An arginine on a loop of the target, a Cyanovirin-N-like protein from Dothideomycetes, offers a binder both a positive charge and a long flank to lean against. The starting design, a 94-residue minibinder, meets it and the surrounding surface with its third and fourth helices. Every complex described here is a model, and every binding outcome is a prediction drawn from those models.

Target: MSFSKSSHTIALSSDSFLSAKCRTCGGEWQDSSVRLNDFLGNEDGAFQLGDRDFSLTAKDAAIEQTEDCCVLKACLRKRDGSWQEASVELDAFISNQDGELCL

Starting design, our first lead: SRREEVIELAKKILEKVKNGEDADDLVKELIIKLEEFVEQILEEADEGDEDAYYYASILQNKADYLRDALGYDEDYKAKLFKVILESLIEKLEN

Folding the sequences together gives this model.
């Protein structure tokens, strides 16, 4: 199950920390965070899972949450120096495991 | 080829990681083979072949990420290996 359906108060802070209040197996809510720069990068203006430090060449990074998904959006710097709007669905690779955000 | 050797070792490591098996020594071997492939690309590239240099830089970054991941605790390290290796295989095959 995607973390966004079992979590609330989802936020992005400086240094690319994703935080949320995640539901535990016992039905309680637990604060959790994960540093997106550890595993998410920018490859020629596109988000790349398995790279690092996307935020160093990004601007206007923000979370857009809907009922169905949680999307990270940003303008990413391309190889040629121009900026490209990019997005990635965080639910595709982040899960809530017993109240903990996990890769 | 060096490319194929890297792909096969990366896939072997990925399977070990998915099975919860220790793969540190194999990752260290992969880093060596990957950097050898990067050197081959750079040696064979014509002067001004900016796409070859860029591709080599992307592959070198993945070697660096694997090296950095070795320094994490076992649980997080395995998760990092998985996403880095999947990214590497995609770049080598596409």

## Trial 1: Leu80Ile

The Leu80Ile variant is predicted to bind far more weakly than the current lead. Leu80, on the binder's helix 4, only grazes the target's Asp38, Phe39 and Leu103, yet its isomer leaves no reliable docking arrangement. Isoleucine branches right beside the backbone, which may fit poorly here.

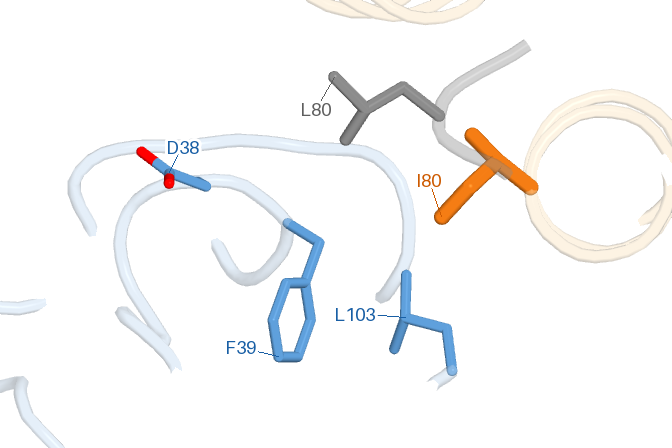
Leu80Ile near the target's Asp38, Phe39 and Leu103, with the old side chain gray, the new one orange and target residues blue. The close-ups each come from a single predicted structure, whose polar contacts are dashed; only those that persist from model to model count as bonds in the text.

## Trial 2: Ser87Asp

Ser87Asp is expected to lower affinity sharply. The helix 4 serine hydrogen-bonds to the target's Gln48, while the variant cannot be placed with confidence. Aspartate may bring unwelcome negative charge toward the target's Glu43 and Asp51.

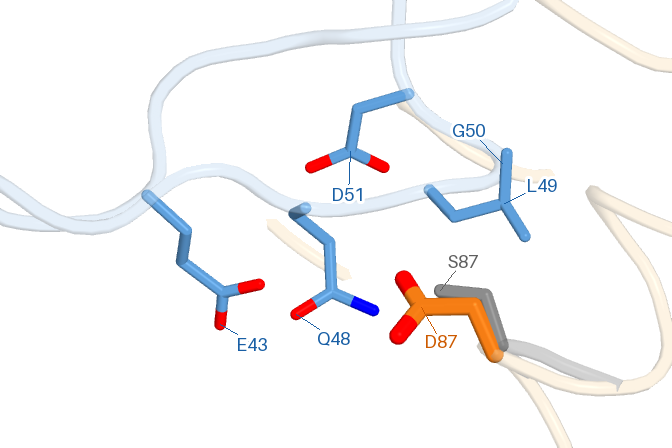
Ser87Asp, overlaid on the lead's pose, near the target's Glu43, Gln48 and Asp51.

## Trial 3: Val83Phe

With Val83Phe, the binder's predicted hold loosens. Val83, on helix 4, rests against the target's Leu49, Gly50 and Leu103. Phenylalanine keeps the leucines and loses the glycine. The patch is hydrophobic, but a rigid ring may be the wrong shape for it.

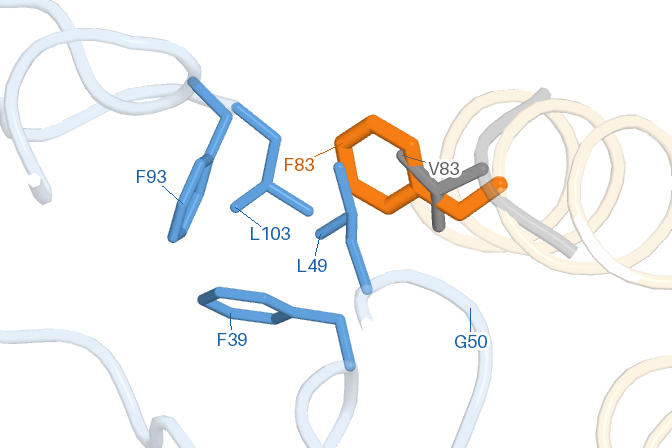
Val83Phe among the target's Phe39, Leu49, Gly50 and Leu103.

## Trial 4: Glu50Tyr

The Glu50Tyr variant is a much weaker binder in the predictions, and its position on the target is uncertain. Glu50, on helix 3, makes a backbone hydrogen bond to the target's Arg79. Tyrosine has the same backbone, so its bulky ring is a plausible culprit.

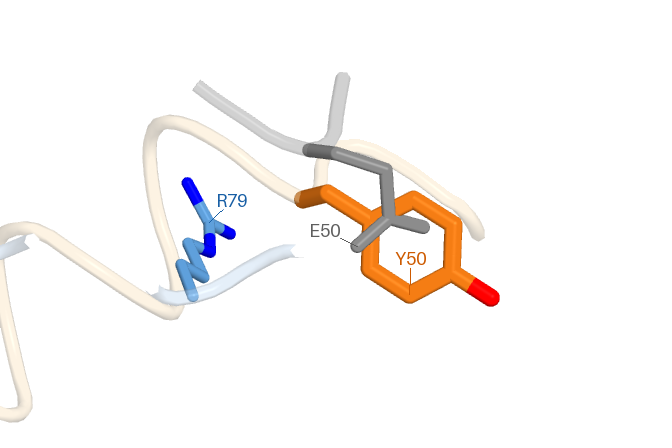
Glu50Tyr beside the target's Arg79.

## Trial 5: Tyr76Arg

Tyr76Arg is expected to cost a great deal of affinity. The helix 4 tyrosine hydrogen-bonds to the target's Asp38. Arginine could in principle pair with that acid, but no convincing complex emerges, suggesting that the ring's shape matters too.

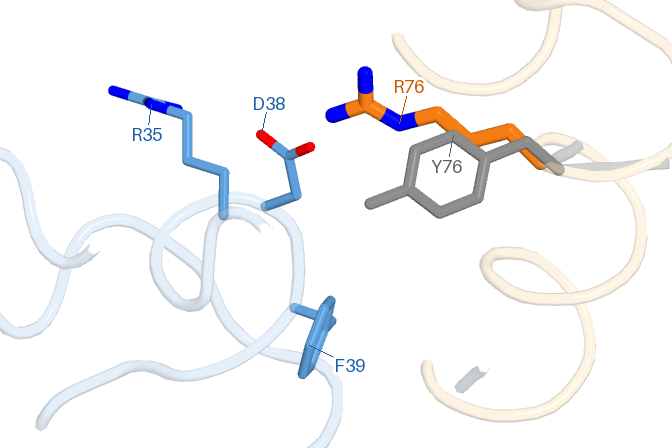
Tyr76Arg, overlaid on the lead's pose, near the target's Arg35, Asp38 and Phe39.

## Trial 6: Leu80Val

With Leu80Val, the modeled grip slackens greatly. Valine loses leucine's light touch on the target. Elsewhere, the binder's Tyr65 gains a hydrogen bond to target Asp51 and Ser87 meets target Gly50, but Lys62 loses its salt bridge and Val83 and Ile84 lose packing. As with isoleucine, early branching may disturb how helix 4 sits.

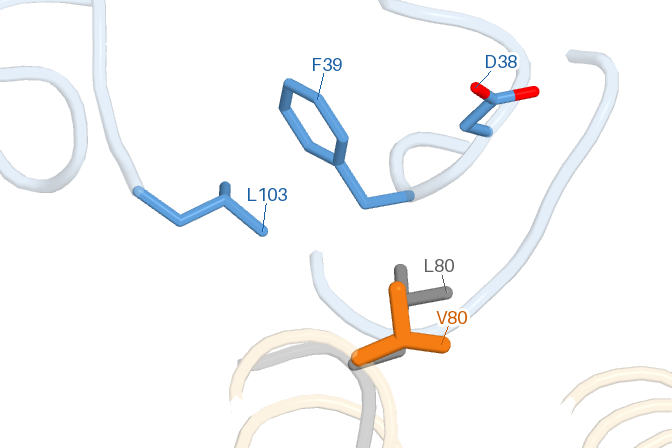
Leu80Val near the target's Asp38, Phe39 and Leu103.

## Trial 7: Ile58Tyr and Leu80Met

This double variant is predicted to be far weaker than the current lead. Ile58, on helix 3, lies against the target's Glu43, and Leu80 skims the area around target Phe39. With tyrosine and methionine there, the docking becomes unreliable, and either mutation could be responsible.

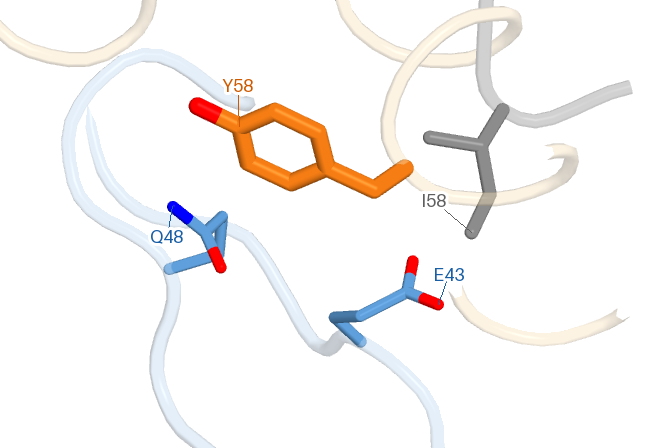
Ile58Tyr near the target's Glu43 and Gln48.

## Trial 8: Tyr54Arg and Lys91Ala

Together, Tyr54Arg and Lys91Ala are expected to reduce affinity steeply, and no trustworthy pose results. Tyr54, on helix 3, leans on the target's Arg79, while Lys91, on helix 4, forms a salt bridge with target Glu43. One mutation puts like charges together and the other removes an attraction, so both are suspects.

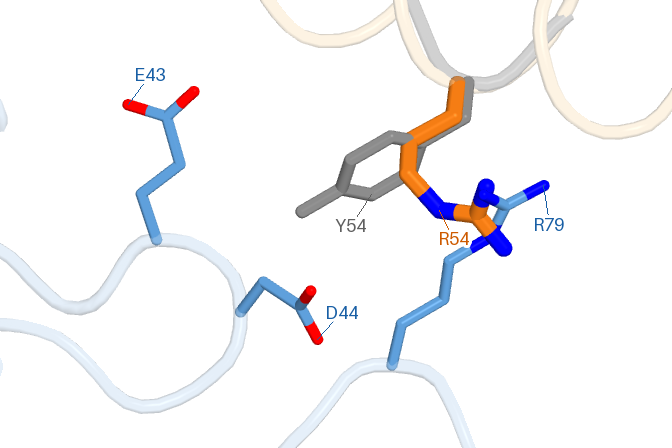
Tyr54Arg, overlaid on the lead's pose, near the target's Glu43, Asp44 and Arg79.

## Trial 9: Tyr54Gln and Tyr72Gly

With Tyr54Gln and Tyr72Gly, the predicted hold loosens drastically and the binder finds no clear seat. Glutamine removes the ring lying against target Arg79. Glycine frees up a binder loop where Tyr72 brushed the target's Asp38 and Arg52. Their effects cannot be separated.

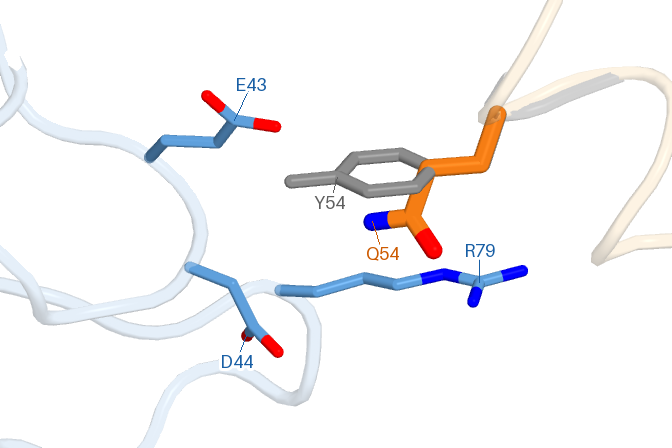
Tyr54Gln, overlaid on the lead's pose, near the target's Glu43, Asp44 and Arg79.

## Trial 10: Val83Ala

The Val83Ala variant is computed to be a much weaker binder, with no dependable placement. A lone methyl group is probably too short to cover the target's Leu49, Gly50 and Leu103 as valine does.

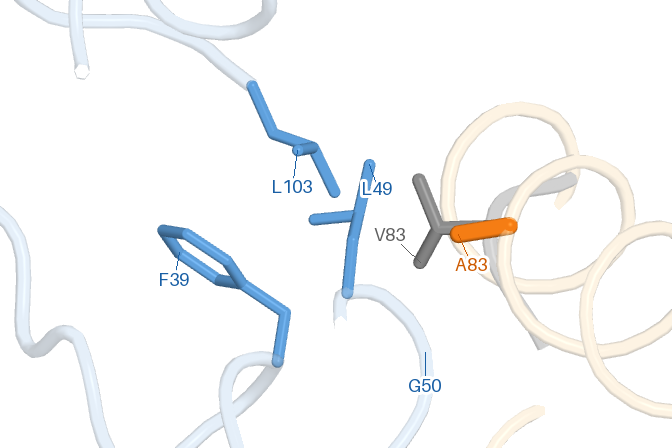
Val83Ala facing the target's Phe39, Leu49, Gly50 and Leu103.

## Trial 11: Lys91Asn

Lys91Asn is expected to lower affinity substantially, and the modeled complex is doubtful. Short, neutral asparagine cannot reproduce lysine's salt bridge to target Glu43. Since this mutation comes alone, it suggests that the charge or reach of Lys91 matters.

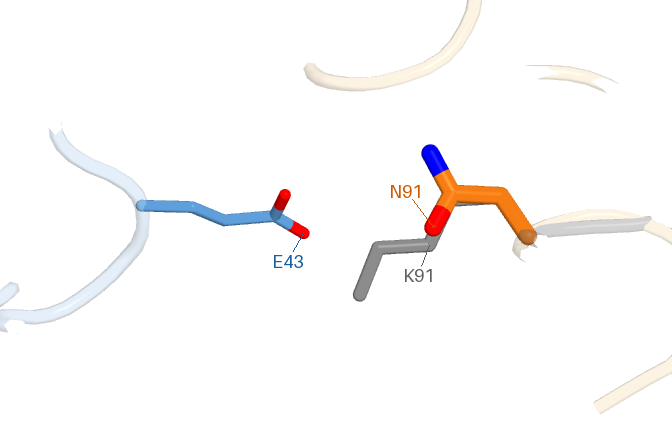
Lys91Asn, overlaid on the lead's pose, near the target's Glu43.

## Trial 12: Asp68Met and Tyr72Trp

With Asp68Met and Tyr72Trp, the computed hold is far looser and the binder's orientation unresolved. Methionine cannot keep the salt bridge between helix 3's Asp68 and the target's Arg52, and tryptophan enlarges a loop residue that made only glancing contact. Either could do the damage.

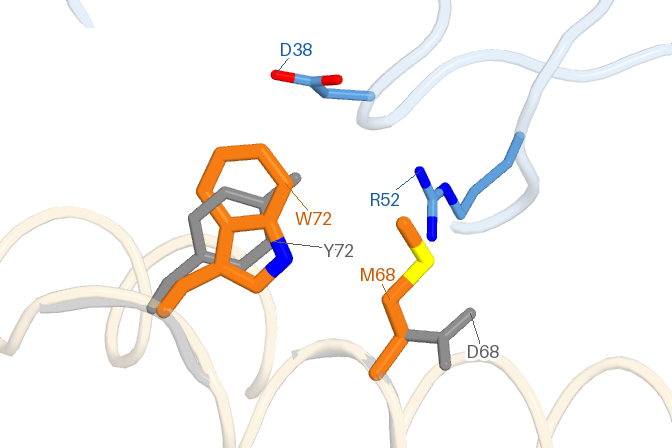
Tyr72Trp and Asp68Met, overlaid on the lead's pose, near the target's Asp38 and Arg52.

## Trial 13: Val83Leu

The Val83Leu variant is predicted to bind more strongly, and becomes the current lead. Leucine keeps the target's Leu49 and Leu103 and reaches Phe39, although both it and the binder's Ile84 give up contact with target Gly50. It seems to supply reach that alanine and valine lack, without phenylalanine's rigid bulk.

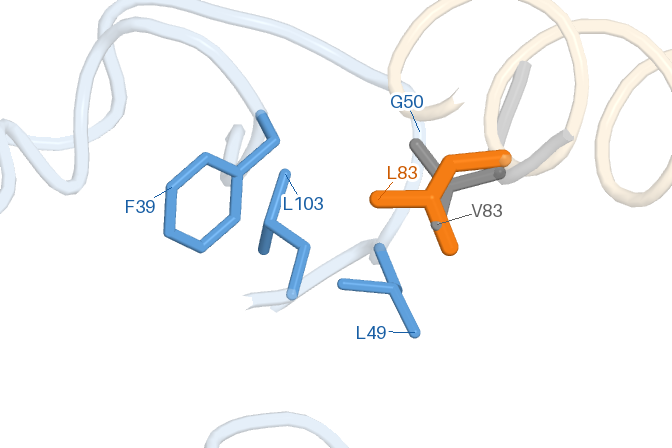
Val83Leu among the target's Phe39, Leu49, Gly50 and Leu103.

## Trial 14: Tyr53His and Ala69Val

Tyr53His with Ala69Val is expected to raise affinity, and both are carried forward. Neither helix 3 position makes lasting contact with the target, before or after. Elsewhere, the binder's Lys62 trades its salt bridge with target Asp51 for a hydrogen bond to the backbone of Gly50, and Tyr65 gains bonds to the backbone of target Asp38 and Asp51. The helix may settle differently, but neither mutation can be credited alone.

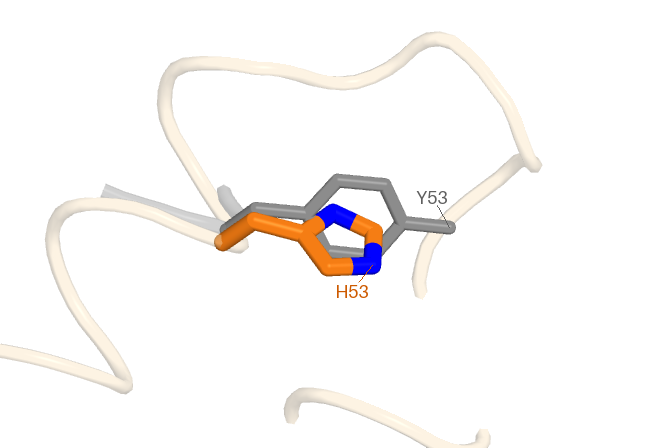
Tyr53His, with no target residue near enough to draw.

## Trial 15: Glu50Ser

With Glu50Ser, the predicted hold is essentially unchanged, so the current lead keeps glutamate. In that design Glu50 only just reaches target Arg79, while serine makes a backbone hydrogen bond to it. The acid looks dispensable, which fits bulk being tyrosine's problem here.

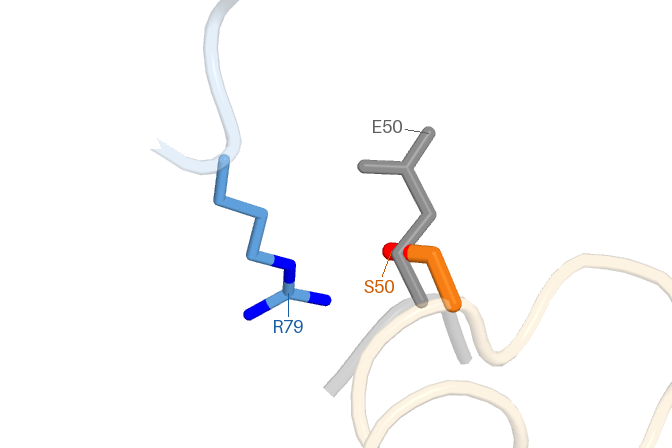
Glu50Ser beside the target's Arg79.

## Trial 16: Tyr54Arg

The Tyr54Arg variant, now without a partner mutation, is predicted to be far weaker than the current lead. Arginine still lies against target Arg79, but brings positive charge close to it, and the binder's Asp51 loses its salt bridge to that residue. Repulsion is the likely cause.

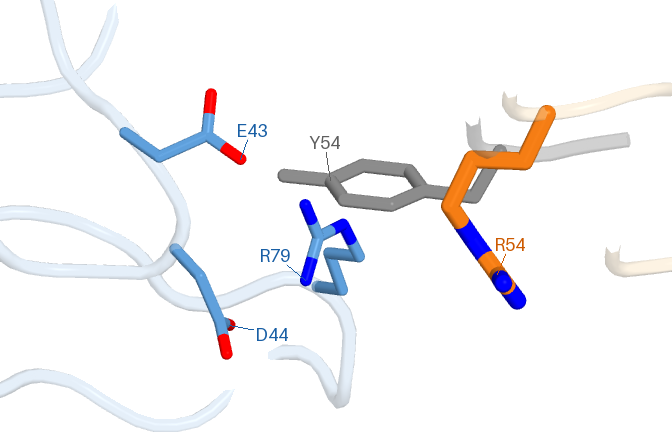
Tyr54Arg near the target's Glu43, Asp44 and Arg79.

## Trial 17: Ile58Arg

Ile58Arg is expected to raise affinity, and is kept. Where isoleucine merely rested on target Glu43, arginine forms salt bridges with the target's Glu43 and Asp51 and hydrogen-bonds to the backbone of Asn42. The binder's Tyr54 gains a hydrogen bond to Glu43 and Lys62 regains its salt bridge, while Ser87 lets go of target Gln48. A long, positive side chain appears well suited to this acidic patch.

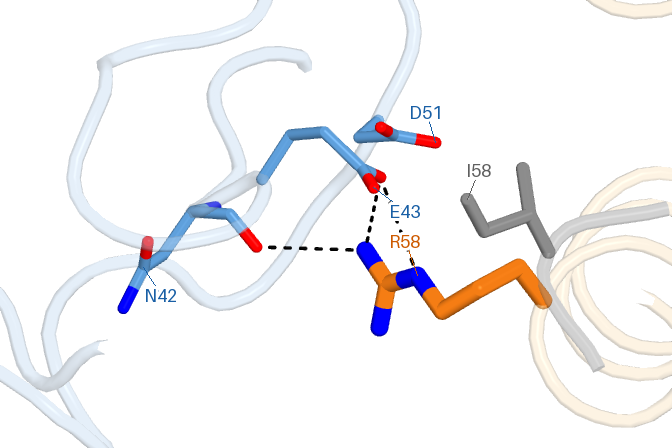
Ile58Arg with the target's Asn42, Glu43 and Asp51.

## What this target wants

The best design overall carries Tyr53His, Ile58Arg, Ala69Val and Val83Leu. It is predicted to bind far better than the start, with a confidently modeled interface.

Final design: SRREEVIELAKKILEKVKNGEDADDLVKELIIKLEEFVEQILEEADEGDEDAHYYASRLQNKADYLRDVLGYDEDYKAKLFKLILESLIEKLEN

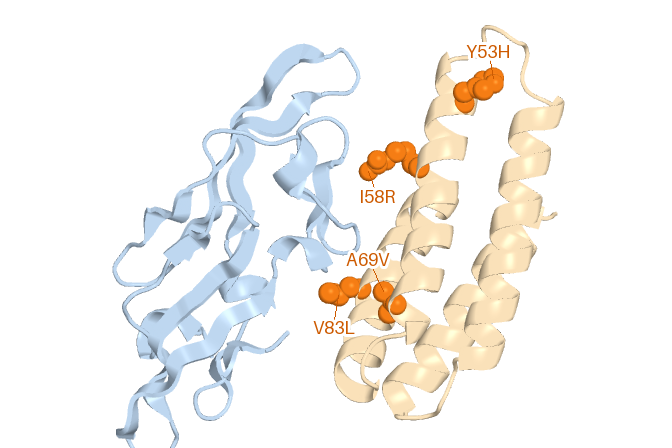
The whole final complex, with the target pale blue, the binder pale orange and side chains that differ from the start as orange spheres.

The predictions favor charge matched to each patch. The target's Glu43 and Asp51 are met by long, positive side chains at binder positions 58, 62 and 91. Its Arg79 and Arg52 pair with the binder's Asp51 and Asp68, respectively, though neither acid was tested alone.

They also favor leucines at binder positions 80 and 83, against the hydrophobic patch formed by the target's Phe39, Leu49 and Leu103. Binder tyrosines combine packing with hydrogen bonds: Tyr54 at target Arg79 and Glu43, Tyr65 along the target's Asp38, Asp51 and Arg52, and Tyr76 at target Asp38. His53 and Val69 appear to help indirectly and are supported only as a pair.

On the binder, the models argue against arginine at 54 or 76, aspartate in place of the small serine at 87, tyrosine at 50 and a short, neutral residue at 91. Around the hydrophobic patch they are particular about shape, disfavoring isoleucine or valine at 80 and alanine or phenylalanine at 83.